User: The target is a bacterial DUF465 domain-containing protein. The site takes in its N-terminal tail and neighbouring helices.

Target sequence: MEEKDQTVVQTLFDSNPRFRLLYEEHRLLEKELNQLEDRPFLTPEDEIEKKKIQKLKLAGKDEMERIIAGHRH

Starting 77-residue minibinder: SEELLEELEKLLKEAGFSEDDPLFELARAVANGDIPKGKEFVKELKKAKEKYENNVYAYLVLSNALDLVKEAIAEAQ

The two are predicted to dock like this:
């Protein structure tokens, strides 16, 4: 993200339902990831879930960045 | 590494932090491989993200910084 993206990002959040959904999903995935990372022990199943969440979070960030790039002009 | 430090400083400035902010010292420490300071940086970045939850841009920039710090710690271990 570039410094001048601040205005673009705010506009997208206010007016683009897909961008807003991606942002809200990003927030939920981070909350879930924090909950896993705060555990004293992770089972092998927890490690799989953590990796799944990390992959979903990355995919959402990539899509948001593509939307931002399309609005820079 | 020097590349990591440059990116972390860029992200902190994009989020609106003054170059005087203590976060910049933590960025330098983690870039030099200081794992305890890197873990402190993770905690401080999580606090900053919650403080800026109503600023979508700053939140996303800090999320990127947090991911870089976590990756740097994992690579140093």
């Amino acid at each position: 993200m570039e410094e001048k993206d601040q205005t673009v990002v705010q506009t997208l959040f206010d007016s683009n339902p897909r961008f807003r959904l991606l942002y809200e999903e990003h927030r939920l995935l981070e909350k879930e990831l924090n909950q896993l990372e705060d555990r004293p022990f992770l089972t092998p199943e927890d490690e799989i879930e953590k990796k799944k969440i990390q992959k979903l979070k990355l995919a959402g960030k990539d899509e948001m960045e593509r939307i931002i790039a399309g609005h820079r002009h | 590494s020097e590349e990591l430090l440059e990116e972390l400083e860029k992200l902190l400035k994009e989020a609106g932090f003054s170059e005087d902010d203590p976060l910049f010292e933590l960025a330098r420490a983690v870039a030099n491989g200081d794992i305890p300071k890197g873990k402190e940086f993770v905690k401080e970045l999580k606090k900053a993200k919650e403080k800026y939850e109503n600023n979508v841009y700053a939140y996303l920039v800090l999320s990127n910084a947090l991911d870089l710090v976590k990756e740097a710690i994992a690579e140093a271990q």

Expert: All structures and effects discussed here are model predictions, plausible but unverified by experiment.

User: Binder Tyr57, in helix 4, rests against target Met1, Asp5, Gln6 and Val9 and hydrogen-bonds to Glu2's backbone. Does Y57S leave binding unchanged?

Expert: No, predicted binding drops sharply. Serine reaches only target Gln6 and Val9, and is probably too small to cover this patch.

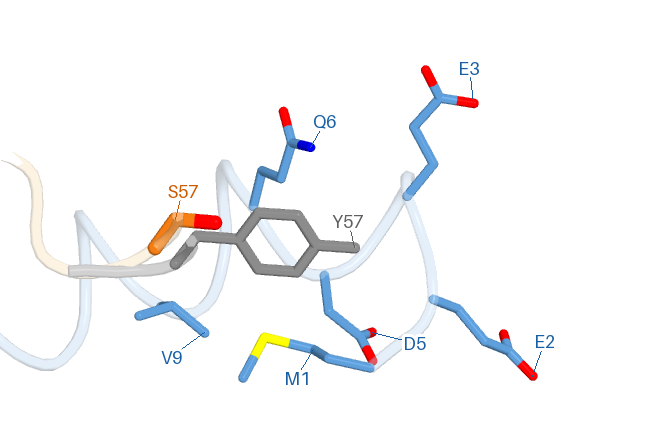
Y57S, with the old side chain gray, the new one orange, and target residues including Met1, Gln6 and Val9 blue. In every panel, a dashed line is a polar contact in that particular model; the text goes by what most predictions agree on, which may be fewer bonds.

User: Should I worry about K10Y/E14V/K70H? In helix 1, binder Lys10 and Glu14 graze the target's N-terminus, while Lys70 in helix 4 salt-bridges target Glu37.

Expert: Yes, binding is predicted to worsen. Tyr10 and Val14 reach target Glu3, but His70 has no stable partner. The lost bridge may outweigh those gains, though no mutation is isolated.

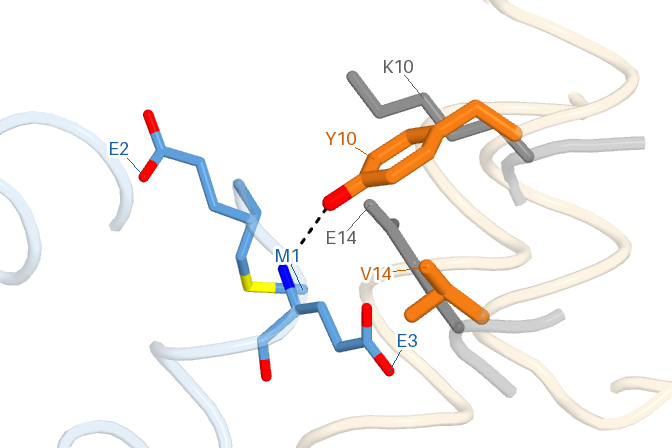
K10Y/E14V beside target Met1, Glu2 and Glu3.

User: What does Y57S/S63Y do? Besides removing the Tyr57 ring, it replaces helix 4's Ser63, which hydrogen-bonds to target His26 and Glu30.

Expert: Predicted binding becomes much weaker, and no reliable bound arrangement emerges. Y57S is damaging alone, so Tyr63's share is unclear.

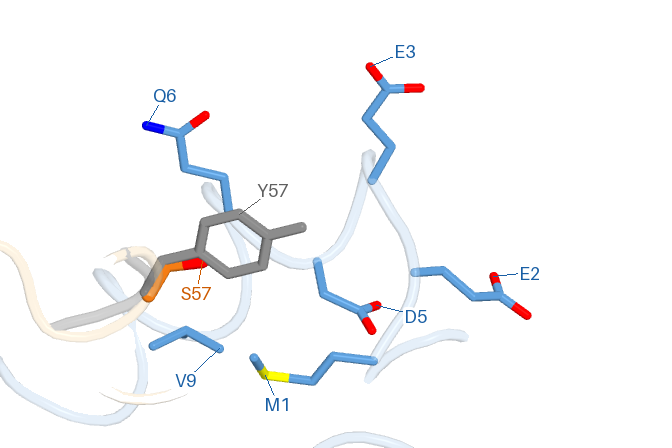
Y57S, overlaid on the earlier design's pose, near target Met1, Gln6 and Val9.

User: Would Y57T, replacing that same ring at the target's N-terminus, strengthen the grip?

Expert: No, the modelled grip weakens greatly. Threonine touches target Gln6 and bonds to its backbone, apparently a poor substitute for broad aromatic packing.

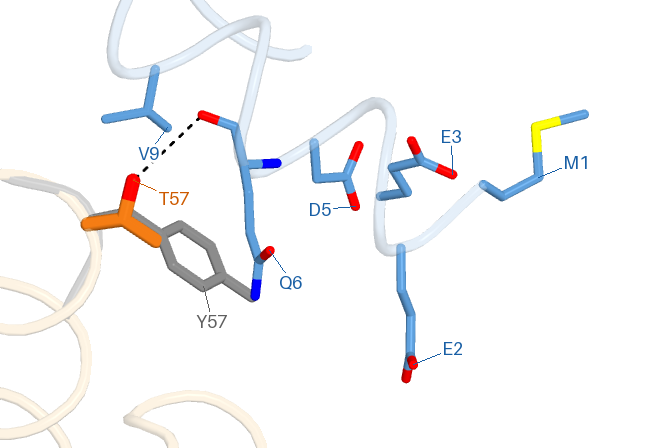
Y57T beside target Met1, Gln6 and Val9.

User: Binder Asp67, in helix 4, salt-bridges target Lys57 and Lys61. Does D67N leave binding as it is?

Expert: No, computed binding falls steeply. Asn67 holds no lasting contact and the binder sits differently, suggesting that the negative charge helps position it.

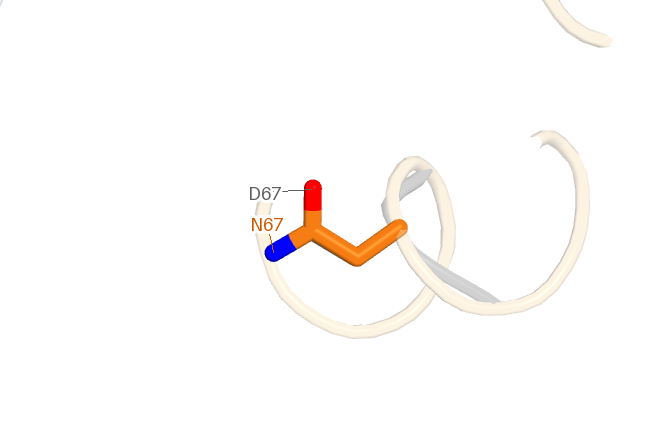
D67N, with the old binder overlaid on the new pose.

User: Is E14N/V56P/Y57F cause for concern? Binder Glu14 and Tyr57 face the target's N-terminus, and Val56, early in helix 4, touches target Val9, Phe13 and Tyr23.

Expert: No, predicted binding improves, making this the running best. Asn14 meets target Glu3, Pro56 adds target Gln10, and Phe57 packs against target Glu2 and Glu3 as well as tyrosine's packing partners. The hydroxyl seems dispensable, and proline often suits a helix start, but the credit cannot be divided.

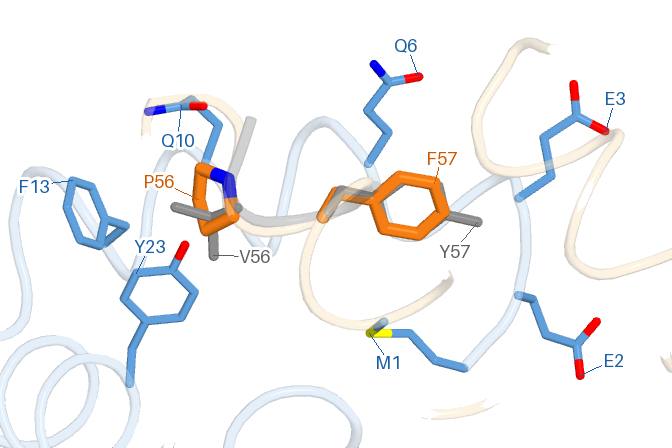
V56P/Y57F among target Met1, Glu3, Gln6, Gln10, Phe13 and Tyr23.

User: What follows from N14D/F57K, replacing two binder residues that now touch target Glu3?

Expert: Expected binding becomes far weaker, with no dependable docking. Aspartate may repel the acidic tail, and lysine lacks the ring's flat surface.

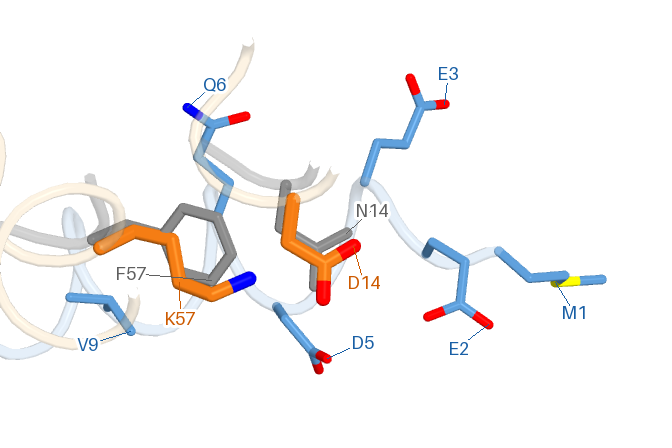
N14D/F57K near target Met1, Glu3 and Val9.

User: Would K49H/F57I/N64R tighten the grip? Besides Phe57, it changes helix 3's Lys49, salt-bridged to target Glu30, and helix 4's Asn64, hydrogen-bonded to target Lys61.

Expert: No, the predicted grip is much looser. His49 merely touches target Glu30, Ile57 reaches only target Gln6 and Val9, and Arg64 finds no steady partner. Each loss could contribute.

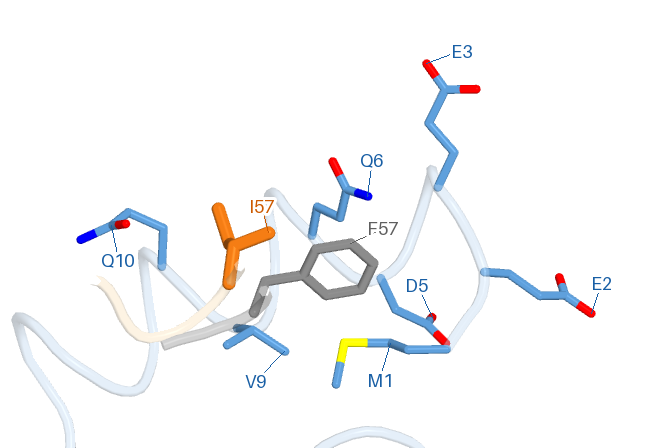
F57I beside target Met1, Gln6, Val9 and Gln10.

User: Does swapping the ring on the N-terminal patch through F57M leave binding unchanged?

Expert: No, modelled binding goes down. Methionine keeps every partner except target Asp5, but its flexible chain probably fits less snugly.

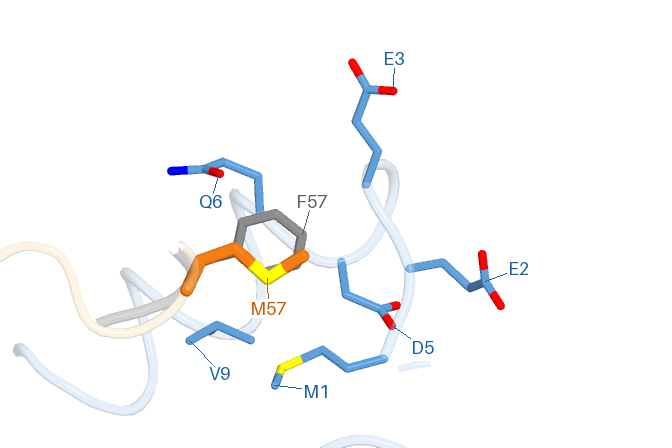
F57M beside target Met1, Asp5 and Val9.

User: Should N54Q/F57S/N64Y worry me? Binder loop residue Asn54 brushes target Gln10, while Phe57 covers the patch and Asn64 bonds to target Lys61.

Expert: Yes, binding is predicted to worsen greatly. Tyr64 engages target Lys61 and Glu65, but Gln54 has no stable contact and Ser57 keeps only target Gln6 and Val9. Hydrogen bonds to target His26 and Glu30 also vanish. Losing the ring likely contributes.

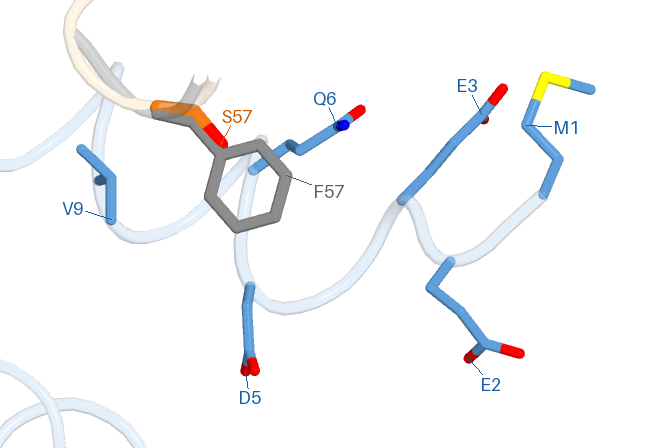
F57S beside target Met1, Gln6 and Val9.

User: What consequence does S63E have, given binder Ser63's hydrogen bonds to target His26 and Glu30?

Expert: Predicted binding becomes stronger, and this mutant is now the running best. Glu63 still bonds to target His26 and salt-bridges target Lys57 and Lys61, which probably outweighs repulsion from nearby target Glu30.

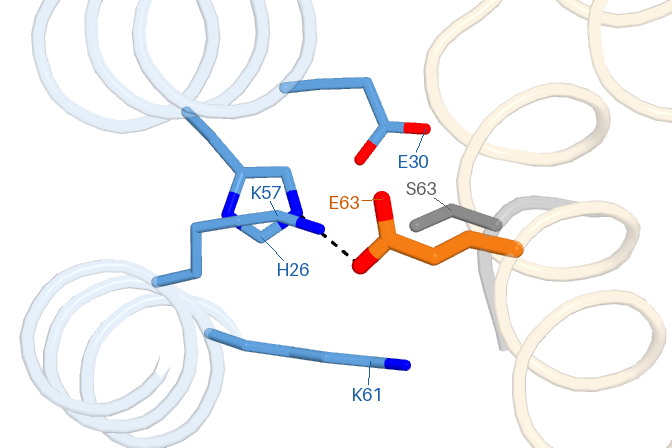
S63E among target His26, Glu30, Lys57 and Lys61.

User: Would K49Y/E53Q/L60Y strengthen binding? Binder Lys49 and loop residue Glu53 salt-bridge target Glu30 and Arg27 respectively, and helix 4's Leu60 touches target Met1 and Met64.

Expert: No, computed binding weakens sharply. Both bridges become hydrogen bonds, Tyr60 trades target Met64 for Lys61, and binder Glu63 loses its bridge to that lysine. The bulkier ring may disturb the charge pairing.

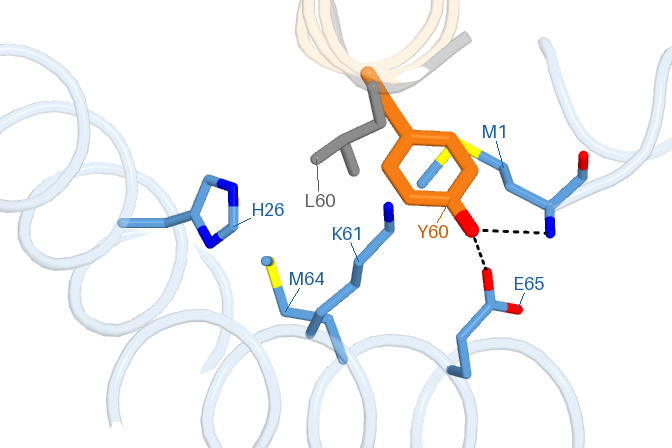
L60Y near target Met1, Lys61 and Met64.

User: Does binding stay level with F57I/E63D/K70R? The old residues meet the target's N-terminal patch, lysine pair and Glu37, respectively.

Expert: No, predicted binding drops a long way. Asp63 keeps glutamate's partners and Arg70 adds a bridge to target Glu30, but Ile57 again touches only target Gln6 and Val9. Extra polar contacts apparently cannot replace that packing.

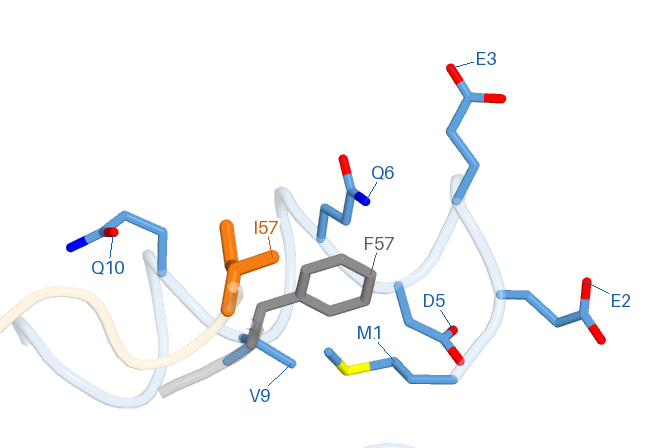
F57I near target Met1, Glu3, Gln6 and Val9.

User: Should I be wary of N54I/K70Y? Binder Asn54 skims target Gln10 and Phe13, and Lys70 pairs with target Glu37.

Expert: Yes, binding is expected to suffer badly. Ile54 remains peripheral, Tyr70 loses the bridge, and binder Glu63 loses bonds to target His26 and Lys61. As with K70H, the missing positive charge is a plausible but unisolated cause.

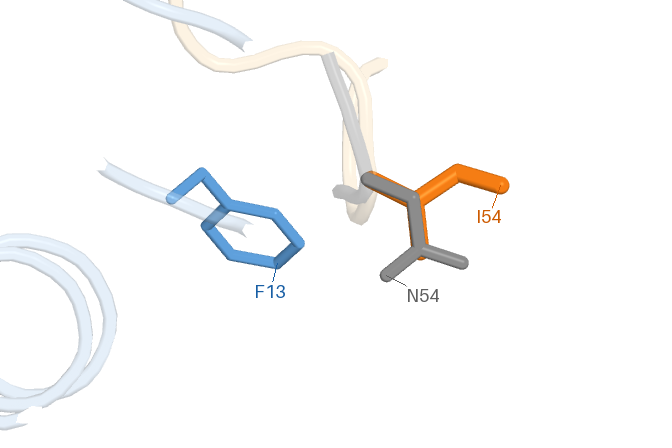
N54I beside target Phe13.

User: What effect does P56M have? Binder Pro56 currently nestles against target Val9, Phe13, Phe19 and Tyr23.

Expert: Modelled binding becomes much weaker. Methionine keeps those partners, so its own contacts don't explain the drop. Its length may displace neighbours, since binder Phe57 loses target Val9 and Glu63 loses its bridge to target Lys61.

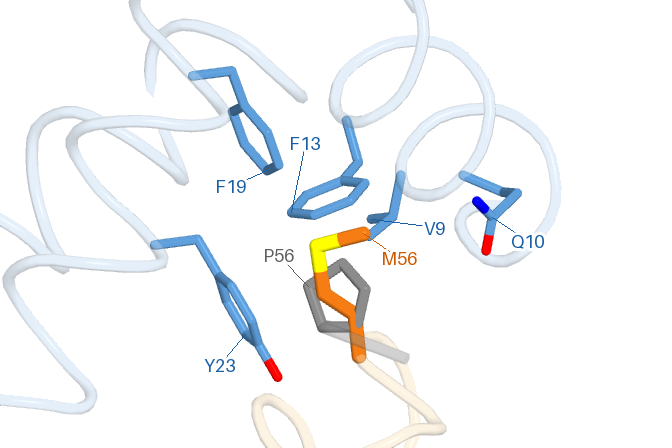
P56M among target Val9, Phe13, Phe19 and Tyr23.

User: Would K46R/E53R firm up the grip? Binder Lys46, in helix 3, touches target Asn34 and bridges Glu37. Binder Glu53 bridges target Arg27 and has a backbone hydrogen bond with Tyr23.

Expert: Yes, predicted binding strengthens, giving a new running best. Arg46 hydrogen-bonds to target Asn34 and bridges both Glu37 and Asp38. Arg53 loses its bridge but still contacts target Tyr23 and Arg27. Arginine's broad charged tip plausibly suits the acidic pair, though neither mutation appears alone.

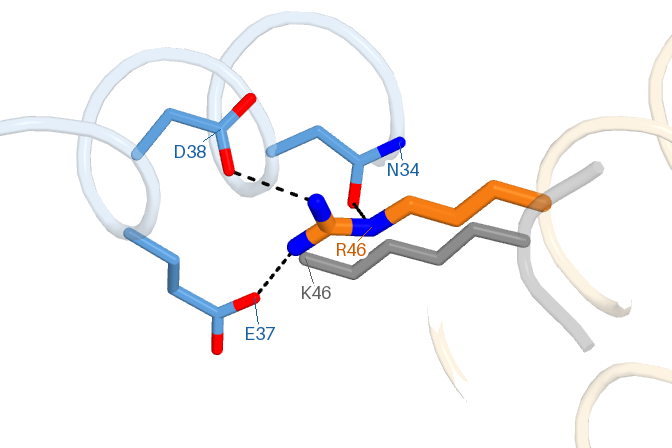
K46R beside target Asn34, Glu37 and Asp38.

User: Is R53D/N54L/L60W anything to worry about? Binder Arg53 meets target Tyr23 and Arg27, Asn54 grazes target Gln10 and Phe13, and Leu60 touches target Met1 and Met64.

Expert: Yes, computed binding is far worse. Asp53 makes only a backbone hydrogen bond with target Arg27, and Leu54 has no steady contact. Trp60 adds target Lys61, Glu65 and Ile68, yet Pro56 loses target Val9 and Phe57 loses target Glu3. Tryptophan's bulk may shift the helix.

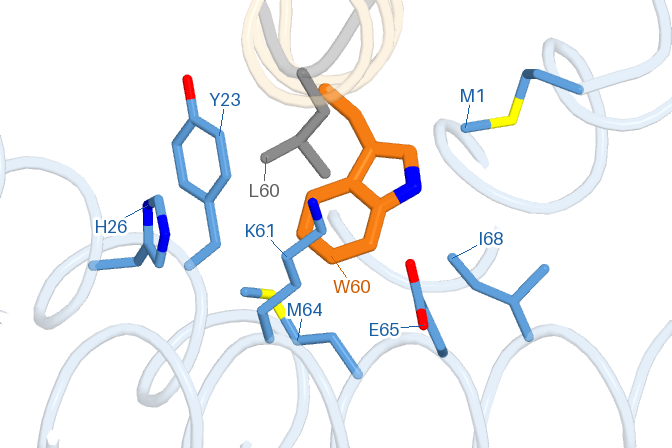
L60W among target Met1, Lys61, Met64, Glu65 and Ile68.

User: Which design comes out best overall?

Expert: The one carrying E14N/K46R/E53R/V56P/Y57F/S63E, which is predicted to bind far better than the start, with a confidently modelled interface.

Final sequence: SEELLEELEKLLKNAGFSEDDPLFELARAVANGDIPKGKEFVKELRKAKEKYRNNPFAYLVLENALDLVKEAIAEAQ

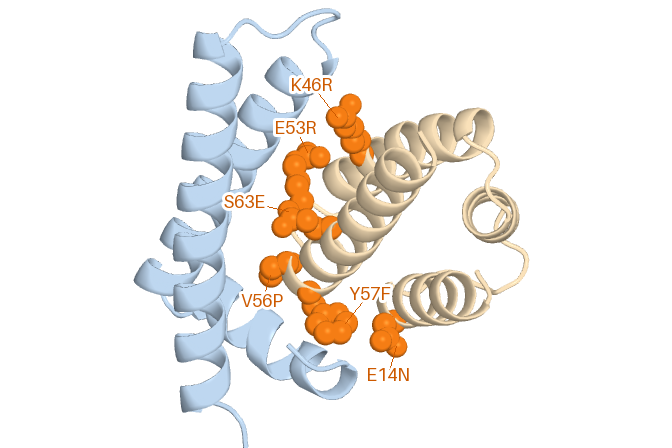
The final complex, with the target pale blue, the binder pale orange and changed side chains as orange spheres.

User: What does this target want from a binder?

Expert: The predictions favor an aromatic ring at binder position 57, covering the target's N-terminal patch, and a compact residue such as proline at 56, against target Val9, Phe13 and Tyr23. Leucine suits 60, where larger rings fare poorly, though only in combined mutants.

They also favor matched charges: glutamate at 63 near target His26 and the lysine pair, arginine at 46 and lysine at 70 facing the acidic patch around target Glu37, and lysine at 49 opposite target Glu30. Support for those positive residues comes from combined mutants too.

The predictions argue against nonaromatic residues at 57, methionine at 56 and neutralizing binder Asp67, even though its salt bridges are absent from the final interface.